Nanobody edits at the surface of a bacterial response regulator receiver protein

The binder covers a helix of a bacterial response regulator receiver protein, reaching the strand beside it and part of a second helix. The surface mixes acidic side chains with exposed hydrophobic ones. All structures and outcomes here are computed, with each effect inferred by comparing predicted complexes, and none is measured.

Target sequence: MSSEAGLYKILIMDDQELILESSSELLTILGYDVETSKNGEEAASLFENAYNEGEPFDLVILDLTVPGGMGGVKTLATMKKITSDFKAVVSSGYSNDPIMSDYKNYGFDGVLIKPFKLEVLQETLDKLFRD

Starting nanobody: EVQLVESGGGLVQPGGSLRLSCAASDYDISKYSNGWYRQAPGKGREFVAAILKFFGPLYADSVKGRFTISRDNSKNTVYLQMNSLRAEDTAVYYCAAVSKGTHRRRYWGQGTQVTVSS

Folding the sequences together gives this model.
Amino acid sequence: MSSEAGLYKILIMDDQELILESSSELLTILGYDVETSKNGEEAASLFENAYNEGEPFDLVILDLTVPGGMGGVKTLATMKKITSDFKAVVSSGYSNDPIMSDYKNYGFDGVLIKPFKLEVLQETLDKLFRD
Amino acid sequence: EVQLVESGGGLVQPGGSLRLSCAASDYDISKYSNGWYRQAPGKGREFVAAILKFFGPLYADSVKGRFTISRDNSKNTVYLQMNSLRAEDTAVYYCAAVSKGTHRRRYWGQGTQVTVSS
Repeated sequence: MSSEAGLYKILIMDDQELILESSSELLTILGYDVETSKNGEEAASLFENAYNEGEPFDLVILDLTVPGGMGGVKTLATMKKITSDFKAVVSSGYSNDPIMSDYKNYGFDGVLIKPFKLEVLQETLDKLFRD
Repeated sequence: EVQLVESGGGLVQPGGSLRLSCAASDYDISKYSNGWYRQAPGKGREFVAAILKFFGPLYADSVKGRFTISRDNSKNTVYLQMNSLRAEDTAVYYCAAVSKGTHRRRYWGQGTQVTVSS
């Protein structure tokens, strides 16, 4: 476990308010600078604005599905048109979703099963930011 | 501005106990998530314990079963009860408060020294 995460900037996209509040609370306690969004359109806008302002996100955590909106796969594709200099994690409440076992082919660097636990989150982020 | 003042540090023998306090001034600490962090010489600041709205009390693996975080809202104070102290617990301990909302801010106290030495 590394305490050298620093102030990495993380964007969380999920349509469920409880997930946004709980995940942002946990990540902030762990030392990260966190912003949240309710859908892919909002996430892509925040991502682009941060990039243009010289304060880009280091990691995006994207919910796989957003009812009535742009989900994680399409959102990642949109973000990668702006820059590829970031890490991406897909999240879902289901471990059985085919994307969760095939996430690299969709351009993700990792996967998280909701709800997030401290140890799993730390391990995942350590792997992503270390190398 | 949130102001946090830690106290209760000191020198203690291995196996001993200390109770750290973090008093908040002019602000309602119950409206924040509260945590304790520590920094040993030559190392980065590491998470120790937190009281979270959505997860209950949370502890780093290295302190589970030995440390207990608690909060007394009537005294606007967060506590860290540290039992079975070990040499590796030697550090400056910092209290933190984390604001609510989508753009969270973290506030730090000045720190209190805990030294575990035989």

Numbering is sequential along each chain and follows no antibody scheme. At the start, the binder's CDR2 lies over target Leu18, Ser22, Leu26 and Ile29, CDR3 meets Ser24 and Thr28, and all three CDRs reach Glu25. Each candidate is made from the best design so far and compared with it.

The first candidate, with S33G, K100F and H103R, looks like a step backward in predicted binding. Glycine gives up the serine's hydrogen bond to target Glu25, which Phe100 only grazes. Arg103 forms salt bridges with target Glu35 and Glu55 but approaches the like-charged Lys9, which may offset them.

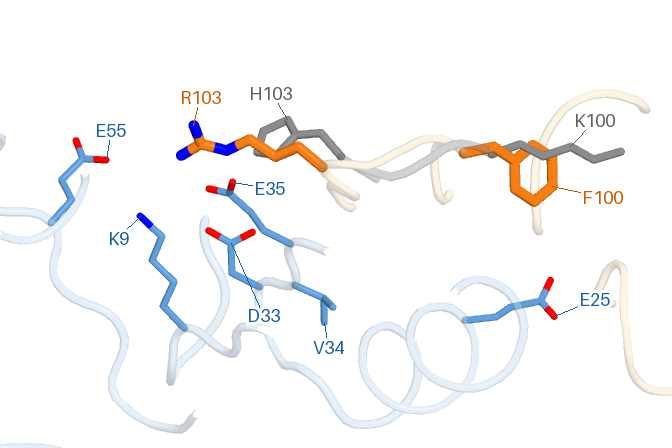
H103R and K100F near target Lys9, Glu25, Glu35 and Glu55, with old side chains gray, new ones orange and target residues blue. In every panel, a dashed line is a polar contact in that particular model; some don't hold up in repeat predictions, and the text doesn't count them.

Combining L52I, F55V and R104F gives a predicted loss of affinity. Ile52 shifts from target Glu25 toward Leu26, and the small Val55 no longer reaches Ser22 or Leu26. Phe104 retains the arginine's packing but loses its hydrogen bonds to target Glu21 and Ser24. Any of these could contribute.

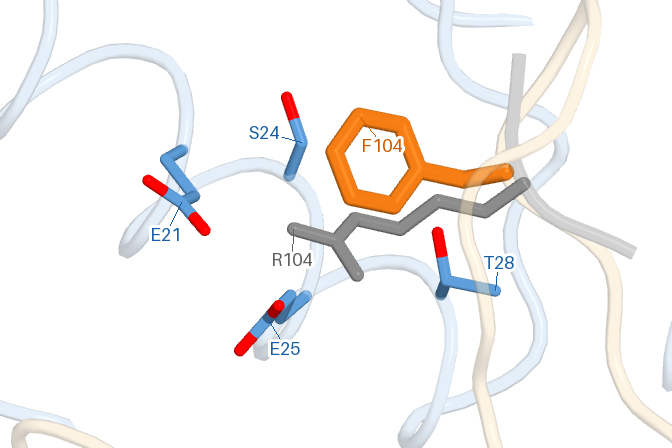
R104F beside target Glu21, Ser24, Glu25 and Thr28.

The F54L, G101W, R106K candidate is, by the model's reckoning, a far weaker binder, with no reliable placement on the target. Phe54 had covered target Leu18, Glu21 and Ser22, and Arg106 had hydrogen-bonded to the Thr28 backbone. Losing the ring or crowding the glycine site could be responsible.

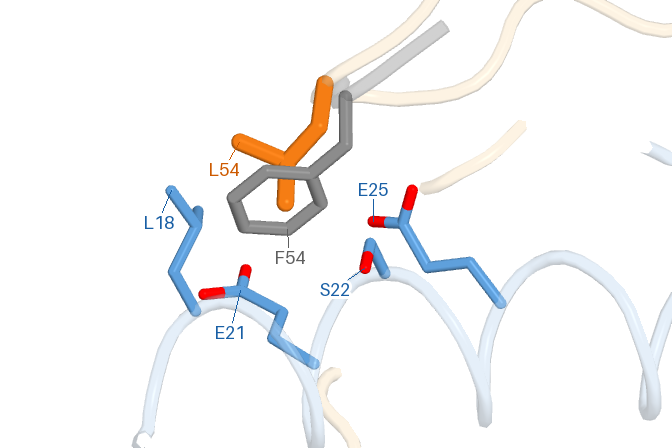
F54L beside target Leu18, Glu21, Ser22 and Glu25.

The binder next receives L52N and T102H, and predicted binding declines sharply. Leu52 had rested on target Glu25 and Ile29, while Thr102 only skimmed the strand. No dependable complex emerges, so contacts cannot explain the result.

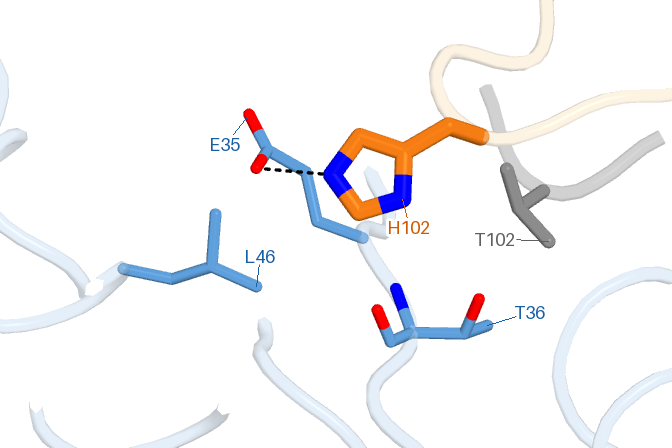
T102H near target Glu35, Thr36 and Leu46.

For A50Y with G101N, expected affinity falls steeply, again without a trustworthy pose. Ala50 had sat directly against target Ile29, where a tyrosine plausibly lacks room, although replacing the flexible Gly101 may also matter.

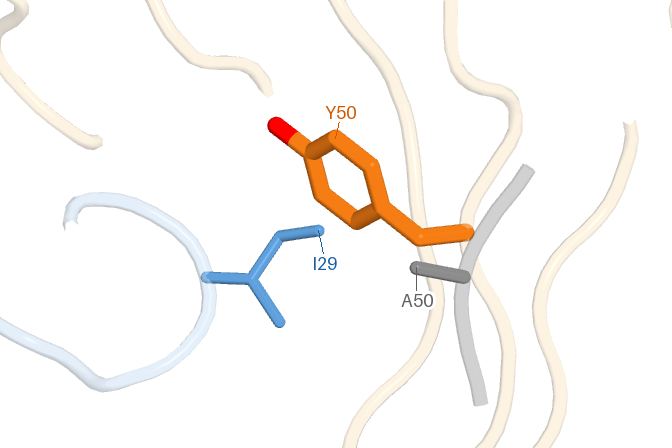
A50Y beside target Ile29.

The K53G, T102S, R104H candidate looks like a setback in the prediction. Gly53 keeps the backbone hydrogen bond to target Glu25, and Ser102 stays peripheral. His104 holds target Ser24 but loses Glu21, Glu25 and Thr28, the most visible cost.

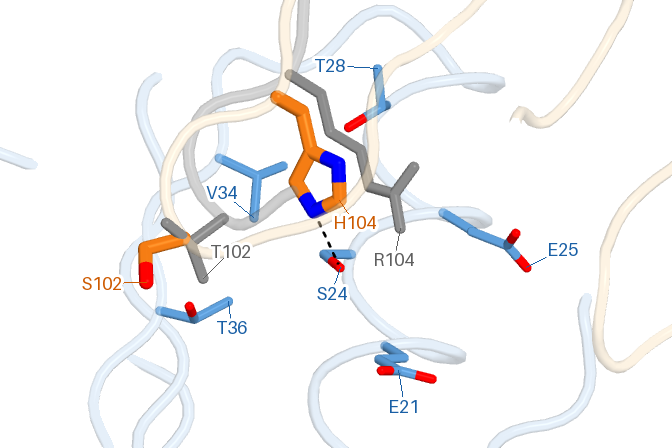
R104H and T102S near target Glu21, Ser24, Thr28 and Thr36.

Together, S33G, V98A and R104N bring a predicted affinity loss. Gly33 reaches target Glu25 only through its backbone, and Ala98 largely withdraws from Thr28 and Ile29. Asn104 leaves the helix for target Asp33 and Val34. The smaller side chains probably cover the helix too thinly.

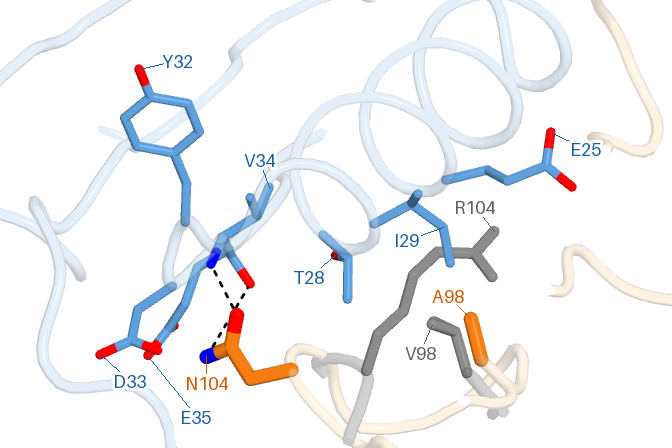
R104N and V98A near target Thr28, Ile29, Asp33 and Val34.

With L52P and R106L, the model expects a stronger binder, and both edits are carried forward. Pro52 preserves the packing on target Glu25 and Ile29, while Leu106 trades a hydrogen bond for packing against Thr28, whose methyl group suits a nonpolar partner. Binder Val98 and Arg104 lose some helix contact, but Thr102 and His103 now hydrogen-bond to target Thr36 and Asp33. This closer fit to the strand may explain the gain.

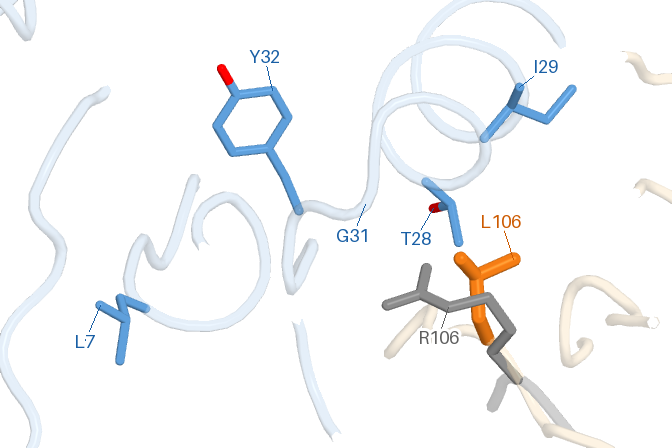
R106L near target Thr28, Ile29 and Gly31.

The edits T102Y, H103W and R104N produce a decline in predicted binding. Thr102 and Arg104 had paired their backbones with target Thr36 and Val34, much as neighboring strands do in a sheet. Both pairings disappear, along with the binder's hydrogen bond to target Asp33 and salt bridge to Glu21, so the loop appears to loosen.

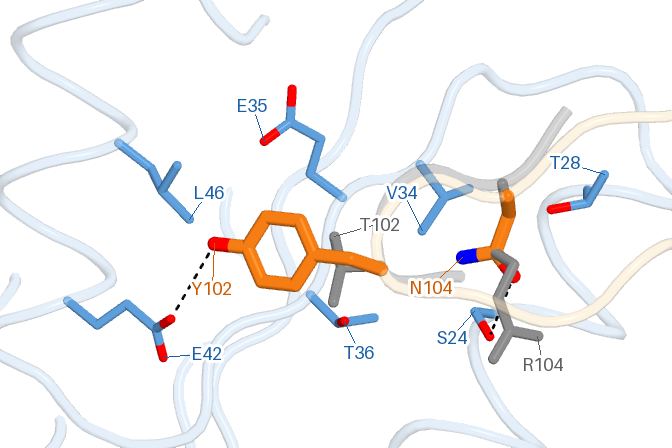
R104N and T102Y near target Ser24, Val34 and Thr36.

For T102E with R104F, modelled affinity falls. Phe104 spreads across target Glu21, Ser24, Glu25 and Thr28, and binder Lys100 takes over the salt bridge to Glu21. However, Glu102 loses steady contact, and the backbone bonds to target Val34 and Thr36 vanish, a likely cost.

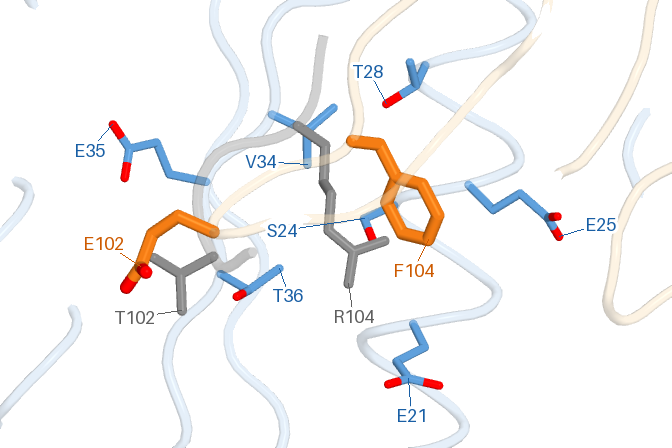
R104F and T102E near target Glu21, Thr28, Val34 and Thr36.

The K100Y, T102E, R104F candidate looks like a wash in predicted binding. Tyr100 packs on and hydrogen-bonds to target Glu25, while binder Ser33 loses its bond there. The backbone pairings with target Val34 and Thr36 survive. Only K100Y separates this candidate from the preceding one, so tyrosine appears helpful in this setting.

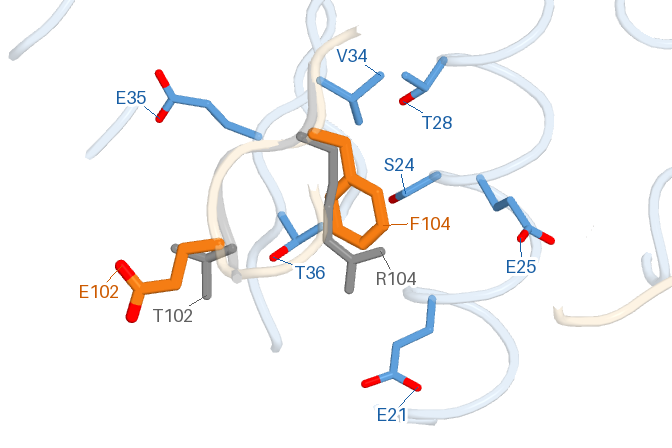
R104F and T102E near target Ser24, Glu25, Val34 and Thr36.

Introducing F54K, H103N and R105L gives a large predicted affinity loss and no credible pose. Phe54 had covered the helix from target Leu18 to Glu25, His103 had engaged Asp33 and Glu35, and Arg105 had contributed little contact. Both candidates lacking Phe54 fare badly, which suggests the ring matters, though neither isolates it.

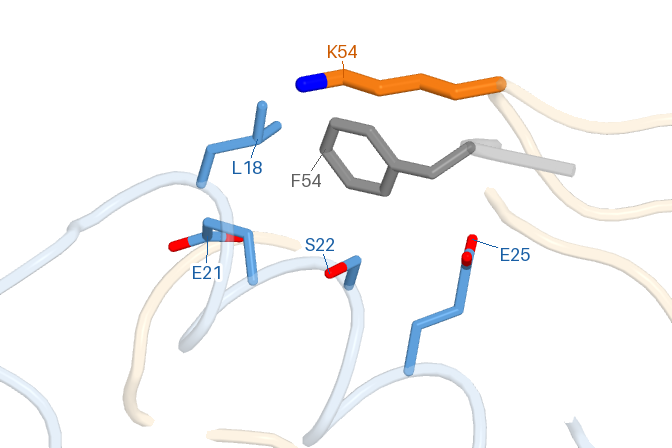
F54K, laid onto the earlier design's pose, beside target Leu18, Glu21, Ser22 and Glu25.

The K100Y, R104F candidate is computed to be a stronger binder and becomes the best design so far. Tyr100 engages target Glu25, where lysine had no steady partner. Phe104 gives up the salt bridge to Glu21 but spans the helix and Thr36, keeping the backbone bond to Val34. The same pair with T102E only broke even, so threonine is favored at 102, perhaps for its additional bond to the target at Thr36.

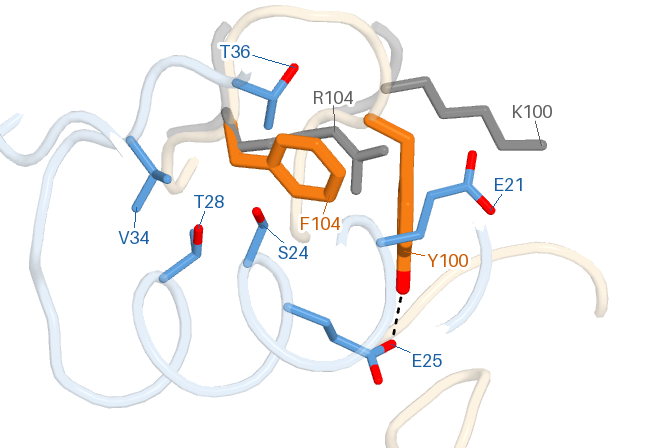
R104F and K100Y near target Glu21, Glu25, Thr28 and Thr36.

The binder then takes V98I and T102E, and the predicted outcome is a decline. Ile98 adds contact with target Ile29. Glu102 keeps the backbone pairing with target Thr36 but loses the additional bond and lies near Glu42, where like charges may repel.

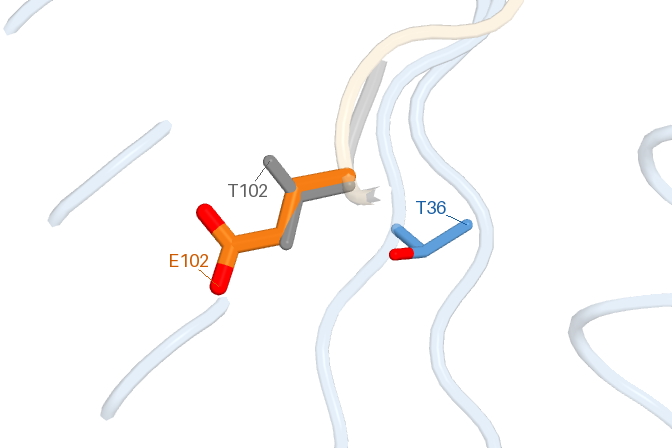
T102E beside target Thr36.

For F55L with F104W, expected affinity falls. Leu55 keeps target Leu26 but loses Ser22, and Trp104 exchanges packing on Thr36 for Val34. Binder Phe54 also slips off target Leu18 and Ser22, and Tyr100 stops packing on Glu25. These losses seem to outweigh the small gains elsewhere.

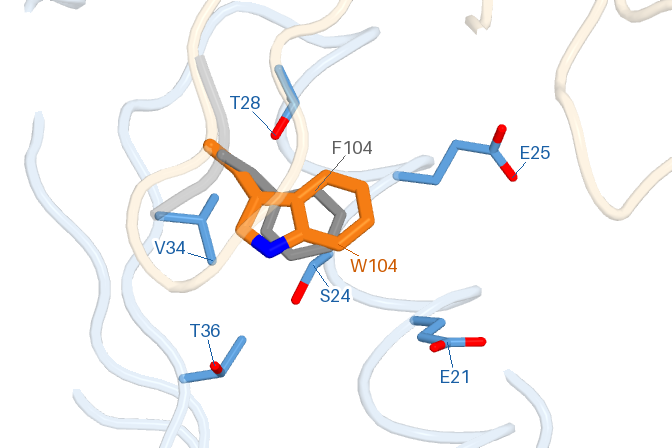
F104W near target Glu25, Thr28, Val34 and Thr36.

The V98I, T102E, H103R candidate looks like a step backward in the model. Ile98 again reaches target Ile29, and Glu102 again loses a bond to Thr36. Arg103 makes salt bridges with target Asp33 and Glu35 but sits close to Lys9, and it does not rescue the other two edits.

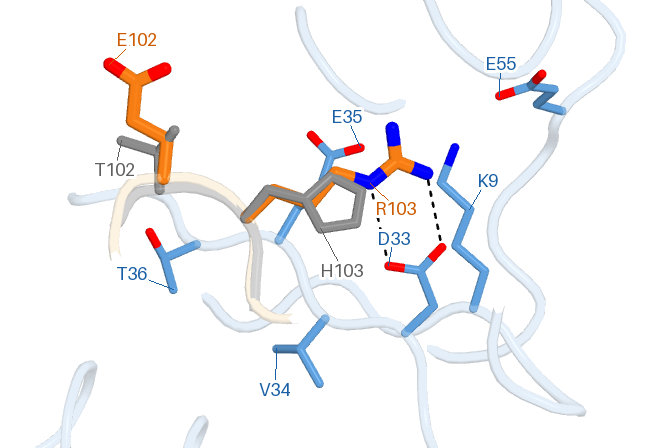
H103R and T102E near target Lys9, Asp33, Glu35 and Thr36.

Combining P52S, L58V and R105S yields a predicted affinity gain, and all three are kept. Ser52 replaces the proline's packing with a hydrogen bond to target Glu25, while binder Phe54 loses its backbone bond there. Val58 still meets target Leu118, and Ser105 remains marginal. The framework makes new contacts: binder Arg45 pairs with the target Ala5 backbone, Phe47 packs on Leu118, and Lys64 forms a salt bridge with Glu119. This wider footprint may underlie the gain, which no single edit can claim.

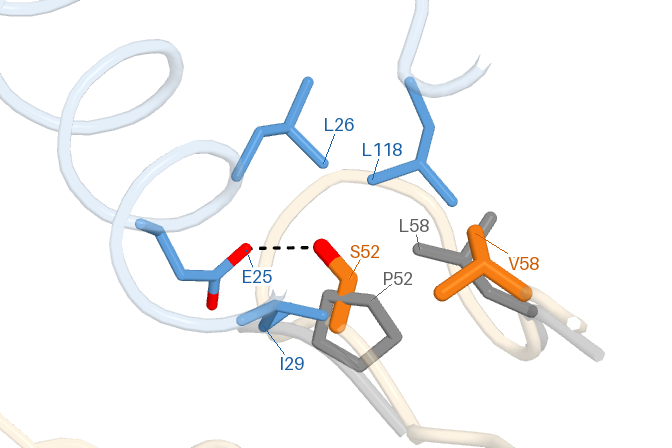
P52S and L58V near target Glu25, Leu26, Ile29 and Leu118.

The best design overall carries L52S, L58V, K100Y, R104F, R105S and R106L. It has a confidently modelled interface and is predicted to bind far better than the start.

Final nanobody: EVQLVESGGGLVQPGGSLRLSCAASDYDISKYSNGWYRQAPGKGREFVAAISKFFGPVYADSVKGRFTISRDNSKNTVYLQMNSLRAEDTAVYYCAAVSYGTHFSLYWGQGTQVTVSS

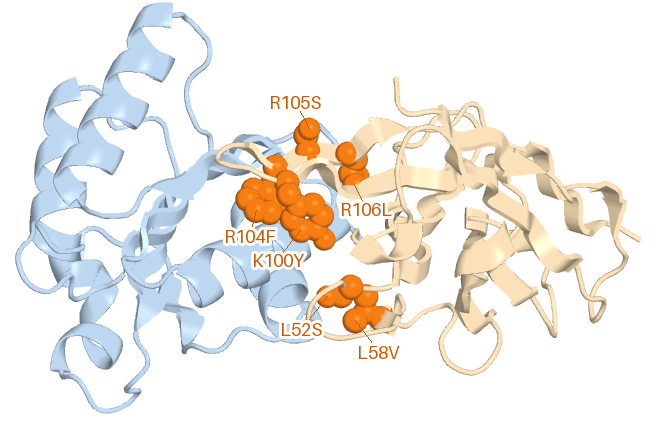
The final complex, with the target pale blue, the binder pale orange and side chains that differ from the start as orange spheres.

The predictions favor aromatic cover along the target helix, with binder Phe54 and Phe55 over Leu18, Ser22 and Leu26, and Phe104, accompanied by Tyr100, reaching from Glu21 to Thr28. Target Glu25 takes hydrogen bonds from binder Ser52, Tyr100 and the backbone of Lys53. Target Thr28 suits the aliphatic Val98 and Leu106, Ile29 is enclosed by binder Tyr37, Phe47 and a small Ala50, and Leu118 meets Phe47 and Val58. Along the target strand, the model favors backbone pairing with Val34 and Thr36, with threonine at binder position 102 and histidine at 103.

The predictions disfavor glutamate at binder position 102 most directly. With less certainty, since the edits came in groups, they also argue against replacing the CDR2 phenylalanines, enlarging Ala50 or Gly101, and placing arginine at 103, where the target's acidic patch borders Lys9.